Biochemist: The target is eL30, a protein of the large ribosomal subunit, from Desulfurococcaceae. Its sequence is: MSTATVELVKAIQTLGKTGQYKIGFNQSKKLVMLGKAKAAVIAANAPPHVKRDLKYYAKLSNIPVIEFPGTNFELGALIGKPFGVSSMVIIDPGQSNILDLAREVSGNE

The binder is a nanobody, numbered sequentially along its chain, and it starts as: QLQLVESGGGLVQAGGSMRLSCAASRNIAYISVGWHRQAPGKQRELVAKIFLAATYYADSVKGRFTISRDNTKNTVYLQMNSLKVEDTAVYYCAADEFMDFKTYWGQGTQVTVSS

The two are predicted to dock like this:
Amino acid sequence: MSTATVELVKAIQTLGKTGQYKIGFNQSKKLVMLGKAKAAVIAANAPPHVKRDLKYYAKLSNIPVIEFPGTNFELGALIGKPFGVSSMVIIDPGQSNILDLAREVSGNE
Amino acid sequence: QLQLVESGGGLVQAGGSMRLSCAASRNIAYISVGWHRQAPGKQRELVAKIFLAATYYADSVKGRFTISRDNTKNTVYLQMNSLKVEDTAVYYCAADEFMDFKTYWGQGTQVTVSS
Repeated sequence: MSTATVELVKAIQTLGKTGQYKIGFNQSKKLVMLGKAKAAVIAANAPPHVKRDLKYYAKLSNIPVIEFPGTNFELGALIGKPFGVSSMVIIDPGQSNILDLAREVSGNE
Repeated sequence: QLQLVESGGGLVQAGGSMRLSCAASRNIAYISVGWHRQAPGKQRELVAKIFLAATYYADSVKGRFTISRDNTKNTVYLQMNSLKVEDTAVYYCAADEFMDFKTYWGQGTQVTVSS
């Protein structure tokens, strides 16, 4: 596993342990629109409308989007959930450097 | 590169049990590993998958199949119980290094369930 892959995986795990986040498309959309989200995370296999809408609202709210290269299965597992997570938003990164990584991923795409 | 070698396939009577093994060439602790199967004339289908503490099973095998891993041996197992003729297929181990956008496949192992 590359250094970049390890950094993102550990950042998501640390977010799950020490941060505040909300999962699900409807809640994610609402929190982005209300200006309460600092970043969004979208799984690679999220439905097209989820990707389209969250990217659109994140752009309007000037927050980064992390396009997680794994599926909803891996994303959910990283934050300790027994179910898939297609999308989520970060409220407080806690001890995670996820917001720094989000800037790097978005800025290079 | 990641190399995967399946073993444990063969012929078994319906109602029997069989364990498949998938040995990886390097550490798989942060890699999603799963078993797929392909019967003749059918599409390859995901059977079971494991990543960290999370597991997934196709509905057709729930309660009969168990996926597990031993990270000290870099090996993933598929325990198959109460086998049915419909379970006859080539079983493939697959590993997703999703940060590299790459899926690695084993060579496959034949499982044949006779009535």

Where does it sit on the target?

Structural biologist: On a largely helical surface. The target offers Thr5, Val9 and Gln13 from one helix and Phe73, Glu74, Ala77 and Leu78 from another, along with Phe68 on a strand and Pro69 and Gly70 in a loop. All structures and outcomes here are computed rather than measured, with changes in binding reflecting how a structure predictor rates each variant's interface.

Biochemist: Take the starting design as the incumbent, the best so far. What does the binder mutation Phe51Lys do?

Structural biologist: Phe51, in CDR2, rests against the target's Phe73, Glu74, Ala77 and Leu78. The variant is expected to be a far weaker binder, and it has no reliable predicted pose. A charged amine is probably a poor substitute for a ring on this mostly nonpolar patch.

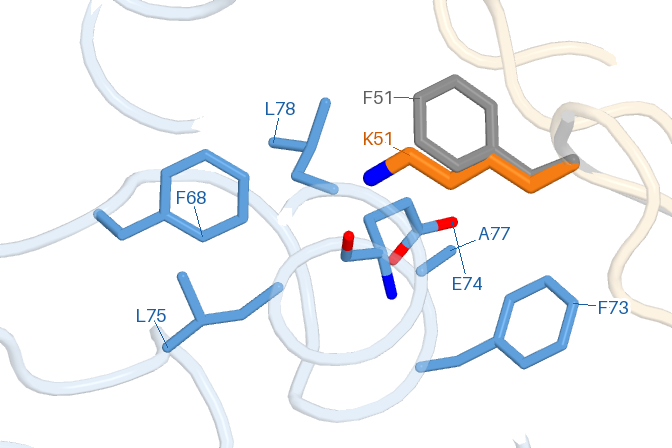
Phe51Lys laid onto the earlier pose, with the old side chain gray, the new one orange and target residues, including Phe73, Glu74, Ala77 and Leu78, blue. The close-ups each come from a single predicted structure, whose polar contacts are dashed; the text follows the consensus of the predictions, so the two can differ.

Biochemist: What about Ser32Thr?

Structural biologist: Ser32, in CDR1, lies against the target's Glu74 and hydrogen-bonds to it. The mutation is predicted to strengthen binding, so this variant becomes the incumbent. Threonine keeps the hydrogen bond and also meets the target's Phe73, which suggests that its extra methyl adds nonpolar contact while the hydroxyl goes on doing its job.

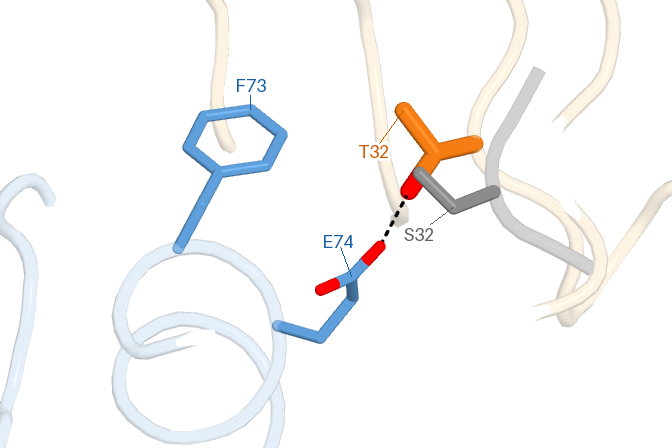
Ser32Thr beside the target's Phe73 and Glu74.

Biochemist: And Leu52Val?

Structural biologist: Leu52, in CDR2, covers the target's Ala77 and Leu78. This variant scores below the incumbent. Valine only grazes the target's Gln13 and Leu78, and the binder's Phe101 comes away from the target's Pro69. Valine is also hydrophobic, but seems too short to cover the same surface.

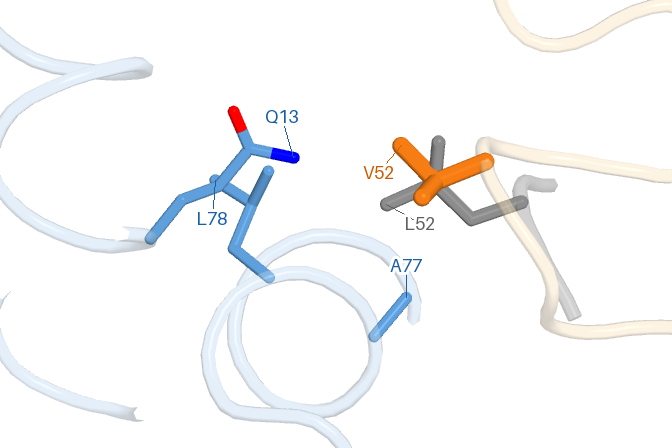
Leu52Val with the target's Gln13, Ala77 and Leu78.

Biochemist: How does Ala29Glu fare?

Structural biologist: Ala29, in CDR1, has no consistent contact with the target. The variant is a better predicted binder and takes over as incumbent. Glutamate finds no steady partner either, and the binder's Phe101 loses its contact with the target's Pro69, so the contacts don't explain the gain.

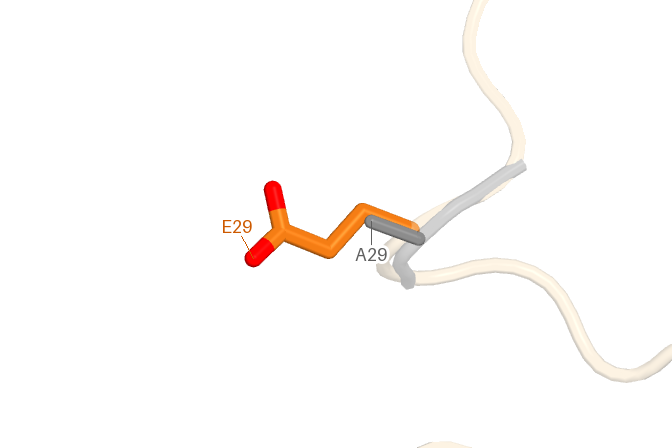
Ala29Glu, with no target residue near enough to draw.

Biochemist: What happens with Asp100Glu and Phe101Gly together?

Structural biologist: Both positions are in CDR3, and in the incumbent neither stays in contact with the target. The pair ranks better, and both mutations are carried forward. Glu100 brushes the target's Ser2, while Gly101 makes no lasting contact. That is too little to explain the result, and neither mutation can be credited alone.

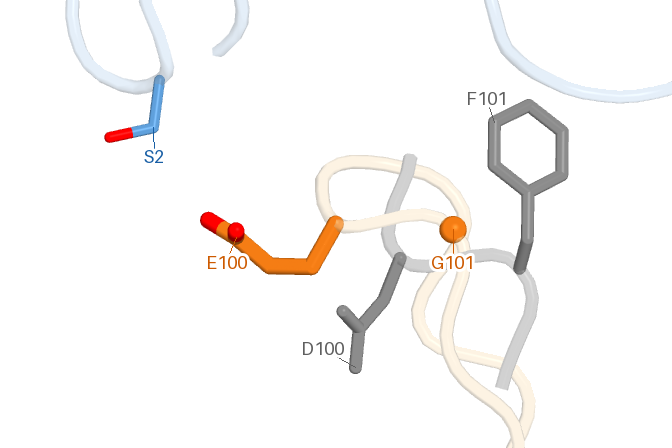
Asp100Glu and Phe101Gly with the target's Ser2.

Biochemist: What does Lys49Ser do?

Structural biologist: Lys49, in CDR2, lies against the target's Phe73. The mutation is predicted to weaken binding greatly, so lysine stays. Serine hardly reaches that residue. Lysine carries a long hydrocarbon stretch beneath its charge, and that probably gives the aromatic ring cover that serine can't supply.

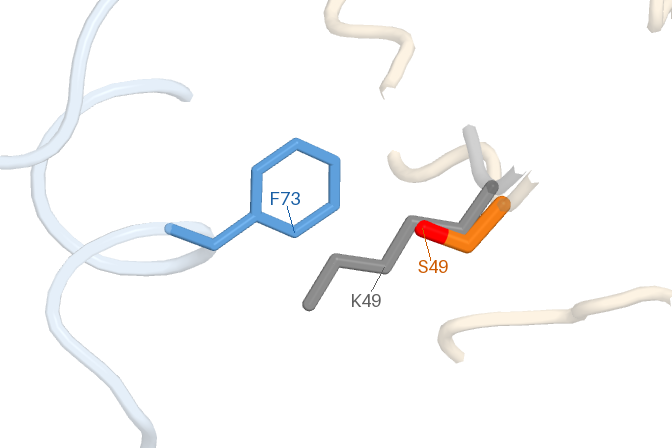
Lys49Ser beside the target's Phe73.

Biochemist: And Phe98His?

Structural biologist: Phe98, in CDR3, nestles among the target's Val9, Phe68, Pro69, Gly70 and Glu74. The variant ranks about level with the incumbent and isn't kept. Histidine sits against the target's Thr71 and Glu74, hydrogen-bonding to the latter. The binder's Tyr30 also picks up the target's Met1, and the binder's Met99 gains the target's Phe68 and Pro69. These new contacts may offset the lost ones.

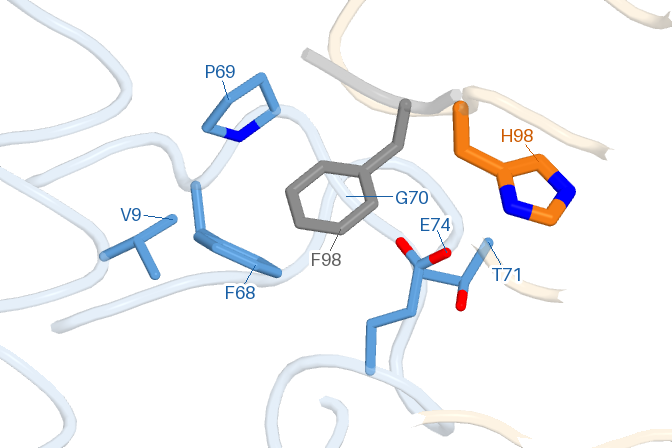
Phe98His among the target's Val9, Phe68, Pro69, Gly70, Thr71 and Glu74.

Biochemist: How about Tyr30Ser with Ala54Val?

Structural biologist: Tyr30, in CDR1, leans on the target's Val9 and Gln13 and hydrogen-bonds to Gln13. Ala54, in CDR2, meets the target's Phe73 and Ala77. The variant is a much poorer predicted binder. Ser30 has no steady contact, Val54 keeps alanine's partners and adds the target's Pro82, and the binder's Phe98 loses the target's Val9 and Pro69. Losing the tyrosine ring could be responsible, but so could crowding by valine.

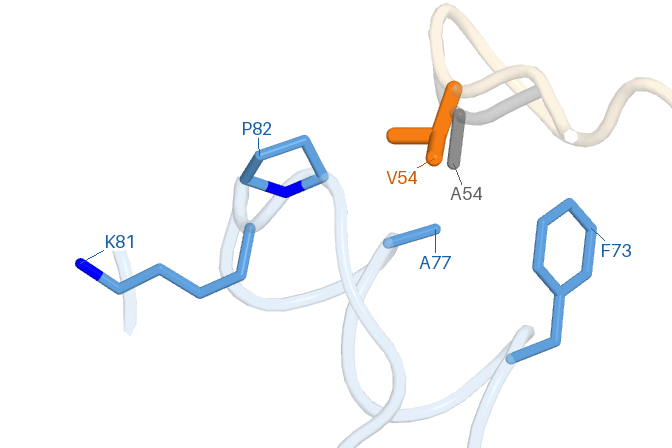
Ala54Val with the target's Phe73, Ala77, Lys81 and Pro82.

Biochemist: What comes of Thr55Ile?

Structural biologist: Thr55, in CDR2, just skims the target's Phe73. Predicted binding is essentially unchanged, and the incumbent stands. Isoleucine touches the same residue just as lightly, although the binder's Tyr30 gains a hydrogen bond to the target's Lys10. Position 55 may be too peripheral for added hydrophobicity to count.

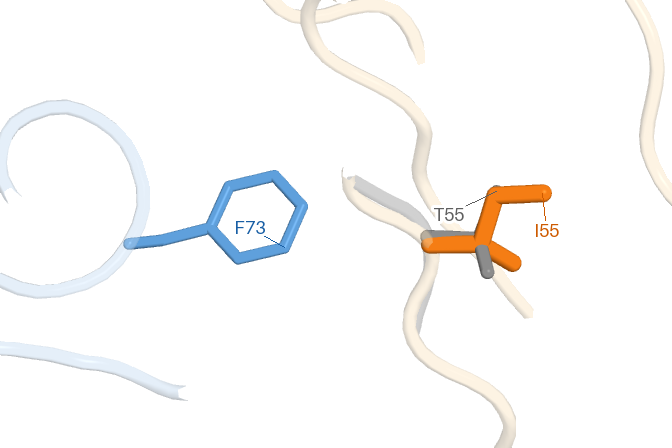
Thr55Ile near the target's Phe73.

Biochemist: And Phe51Pro?

Structural biologist: This removes the ring that spans the target's Phe73, Glu74, Ala77 and Leu78. The variant scores far below the incumbent and can't be placed on the target with confidence. Proline probably leaves much of that patch uncovered, and its constrained backbone may also distort CDR2.

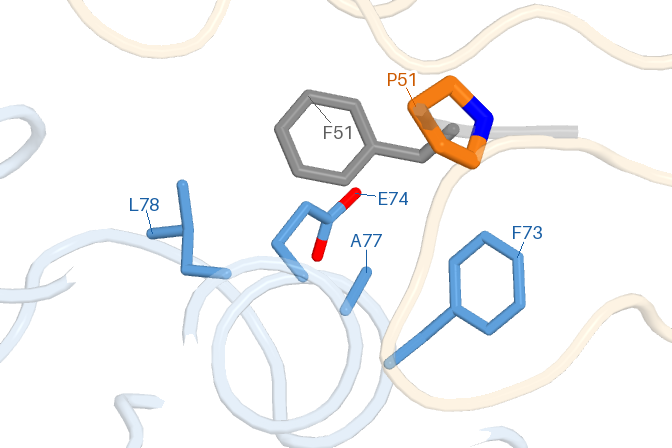
Phe51Pro laid onto the earlier pose, with the target's Phe73, Glu74, Ala77 and Leu78.

Biochemist: What does Tyr56Trp do?

Structural biologist: Tyr56, in CDR2, makes glancing contact with the target's Phe73. The variant ranks about the same, so tyrosine is retained. Tryptophan's contact with that residue is equally faint, suggesting that a larger ring finds little more to cover at this edge.

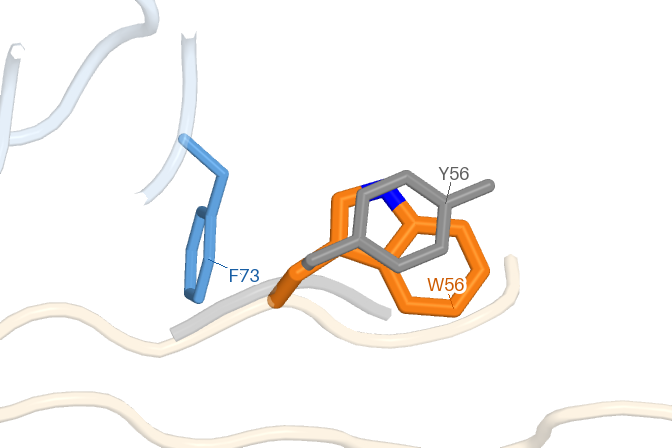
Tyr56Trp near the target's Phe73.

Biochemist: What about Tyr30Arg combined with Phe51Asn?

Structural biologist: Tyr30 engages the target's Val9 and Gln13, and Phe51 the target helix bearing Phe73 and Leu78. This variant is expected to be a much weaker binder, and no dependable pose emerges. It gives up an aromatic contact on each helix, a plausible cause, though the pair alone can't show what each mutation costs.

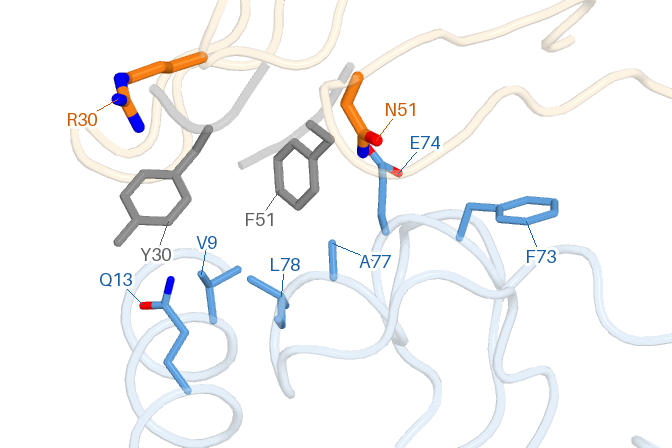
Tyr30Arg and Phe51Asn with the target's Val9, Gln13, Phe73, Glu74, Ala77 and Leu78.

Biochemist: How does Leu52Tyr fare?

Structural biologist: The incumbent's leucine still rests on the target's Ala77 and Leu78. The mutation is predicted to weaken binding. Tyrosine lies against the target's Gln13 instead, while the binder's Tyr30 loses both its packing and its hydrogen bond there and meets the target's Val6. Taken with valine, this suggests a size preference: leucine fits, whereas tyrosine leaves the patch and competes with a neighbor.

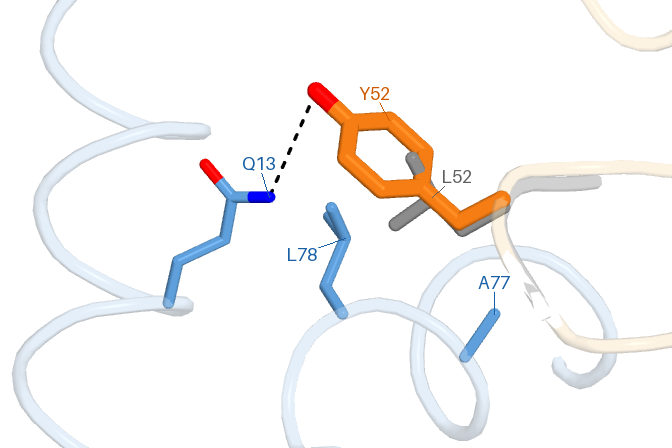
Leu52Tyr with the target's Gln13, Ala77 and Leu78.

Biochemist: And Thr32Arg?

Structural biologist: Thr32 touches the target's Phe73 and hydrogen-bonds to its Glu74. The variant ranks far worse. Arginine packs against Glu74 and forms a salt bridge with it, but the pose shifts. The binder's Lys49 and Phe51 both lose the target's Phe73, and Phe51 also loses its Ala77. The binder's Tyr30 and Ala54 gain the target's Lys10 and Glu74, respectively. Making room for the long side chain apparently costs more than the charge pair returns.

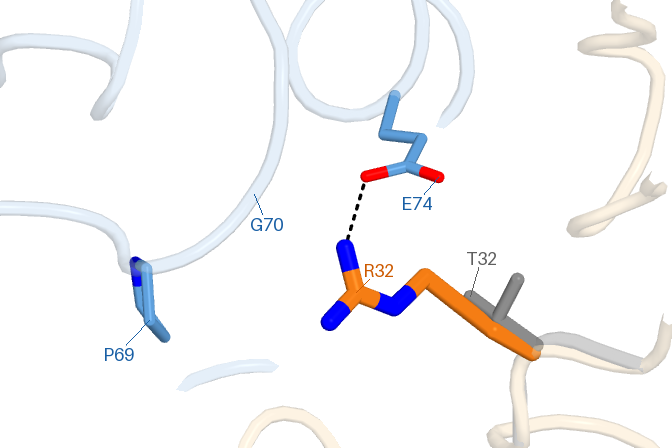
Thr32Arg with the old binder laid onto the new pose, beside the target's Pro69, Gly70 and Glu74.

Biochemist: What does Phe51Asn do by itself?

Structural biologist: The ring's partners are again the target's Phe73, Glu74, Ala77 and Leu78. The variant is a far poorer predicted binder, with no trustworthy placement. So this mutation is enough for a large predicted loss even with Tyr30 intact. As with lysine and proline, the likely problem is the missing broad nonpolar face.

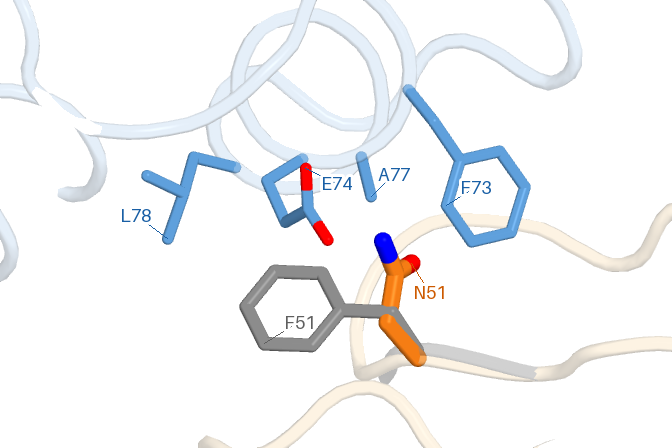
Phe51Asn laid onto the earlier pose, with the target's Phe73, Glu74, Ala77 and Leu78.

Biochemist: And Tyr30Lys?

Structural biologist: Tyr30 lies across the target's Val9 and Gln13, with a hydrogen bond to the glutamine. The variant scores below the incumbent. Lysine merely brushes Gln13, so a flexible chain seems unable to replace the ring and its hydrogen bond. That agrees with the paired variants carrying serine or arginine here.

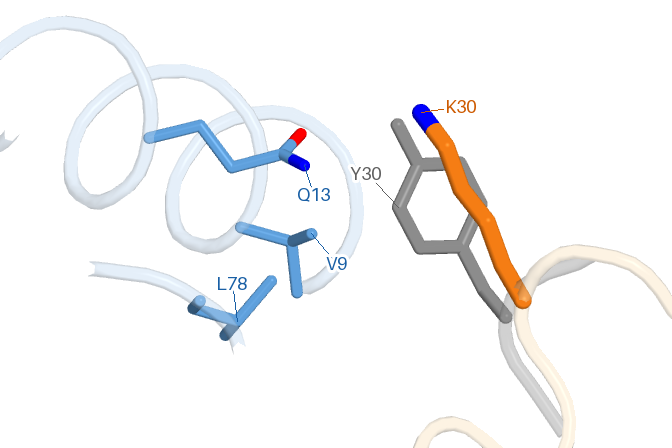
Tyr30Lys with the target's Val9, Gln13 and Leu78.

Biochemist: Which design ranks best overall?

Structural biologist: The one carrying Ala29Glu, Ser32Thr, Asp100Glu and Phe101Gly. It is expected to be a far stronger binder than the start, and its interface is predicted with confidence. Its sequence is: QLQLVESGGGLVQAGGSMRLSCAASRNIEYITVGWHRQAPGKQRELVAKIFLAATYYADSVKGRFTISRDNTKNTVYLQMNSLKVEDTAVYYCAADEFMEGKTYWGQGTQVTVSS

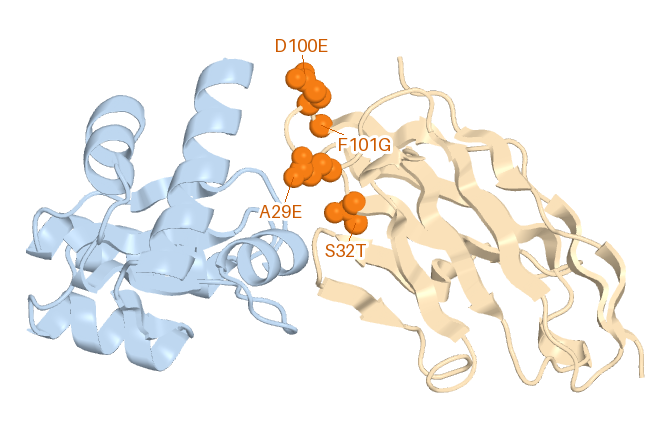
The whole final complex, with the target pale blue, the binder pale orange and the side chains that differ from the start as orange spheres.

Biochemist: So what does this target want from a binder?

Structural biologist: The predictions favor well-fitted nonpolar cover over the target's Phe73, Ala77 and Leu78. On the binder, that means the ring of Phe51, the medium-sized Leu52 and the long chain of Lys49, with Ala54 alongside. They also favor a compact hydrogen-bonding residue, Thr32, facing the target's Glu74, and the aromatic Tyr30 against the target's Val9 and Gln13.

In CDR3, Phe98 and Met99 complete the interface, with histidine tolerated at 98. Glu29 and the pairing of Glu100 with Gly101 are favored for no clear structural reason, while the larger side chains at binder positions 55 and 56 make little difference. The predictions argue against giving up the binder's rings at 30 and 51, shortening 49, shrinking or enlarging 52, or adding a salt bridge at 32 at the expense of the nonpolar packing around it.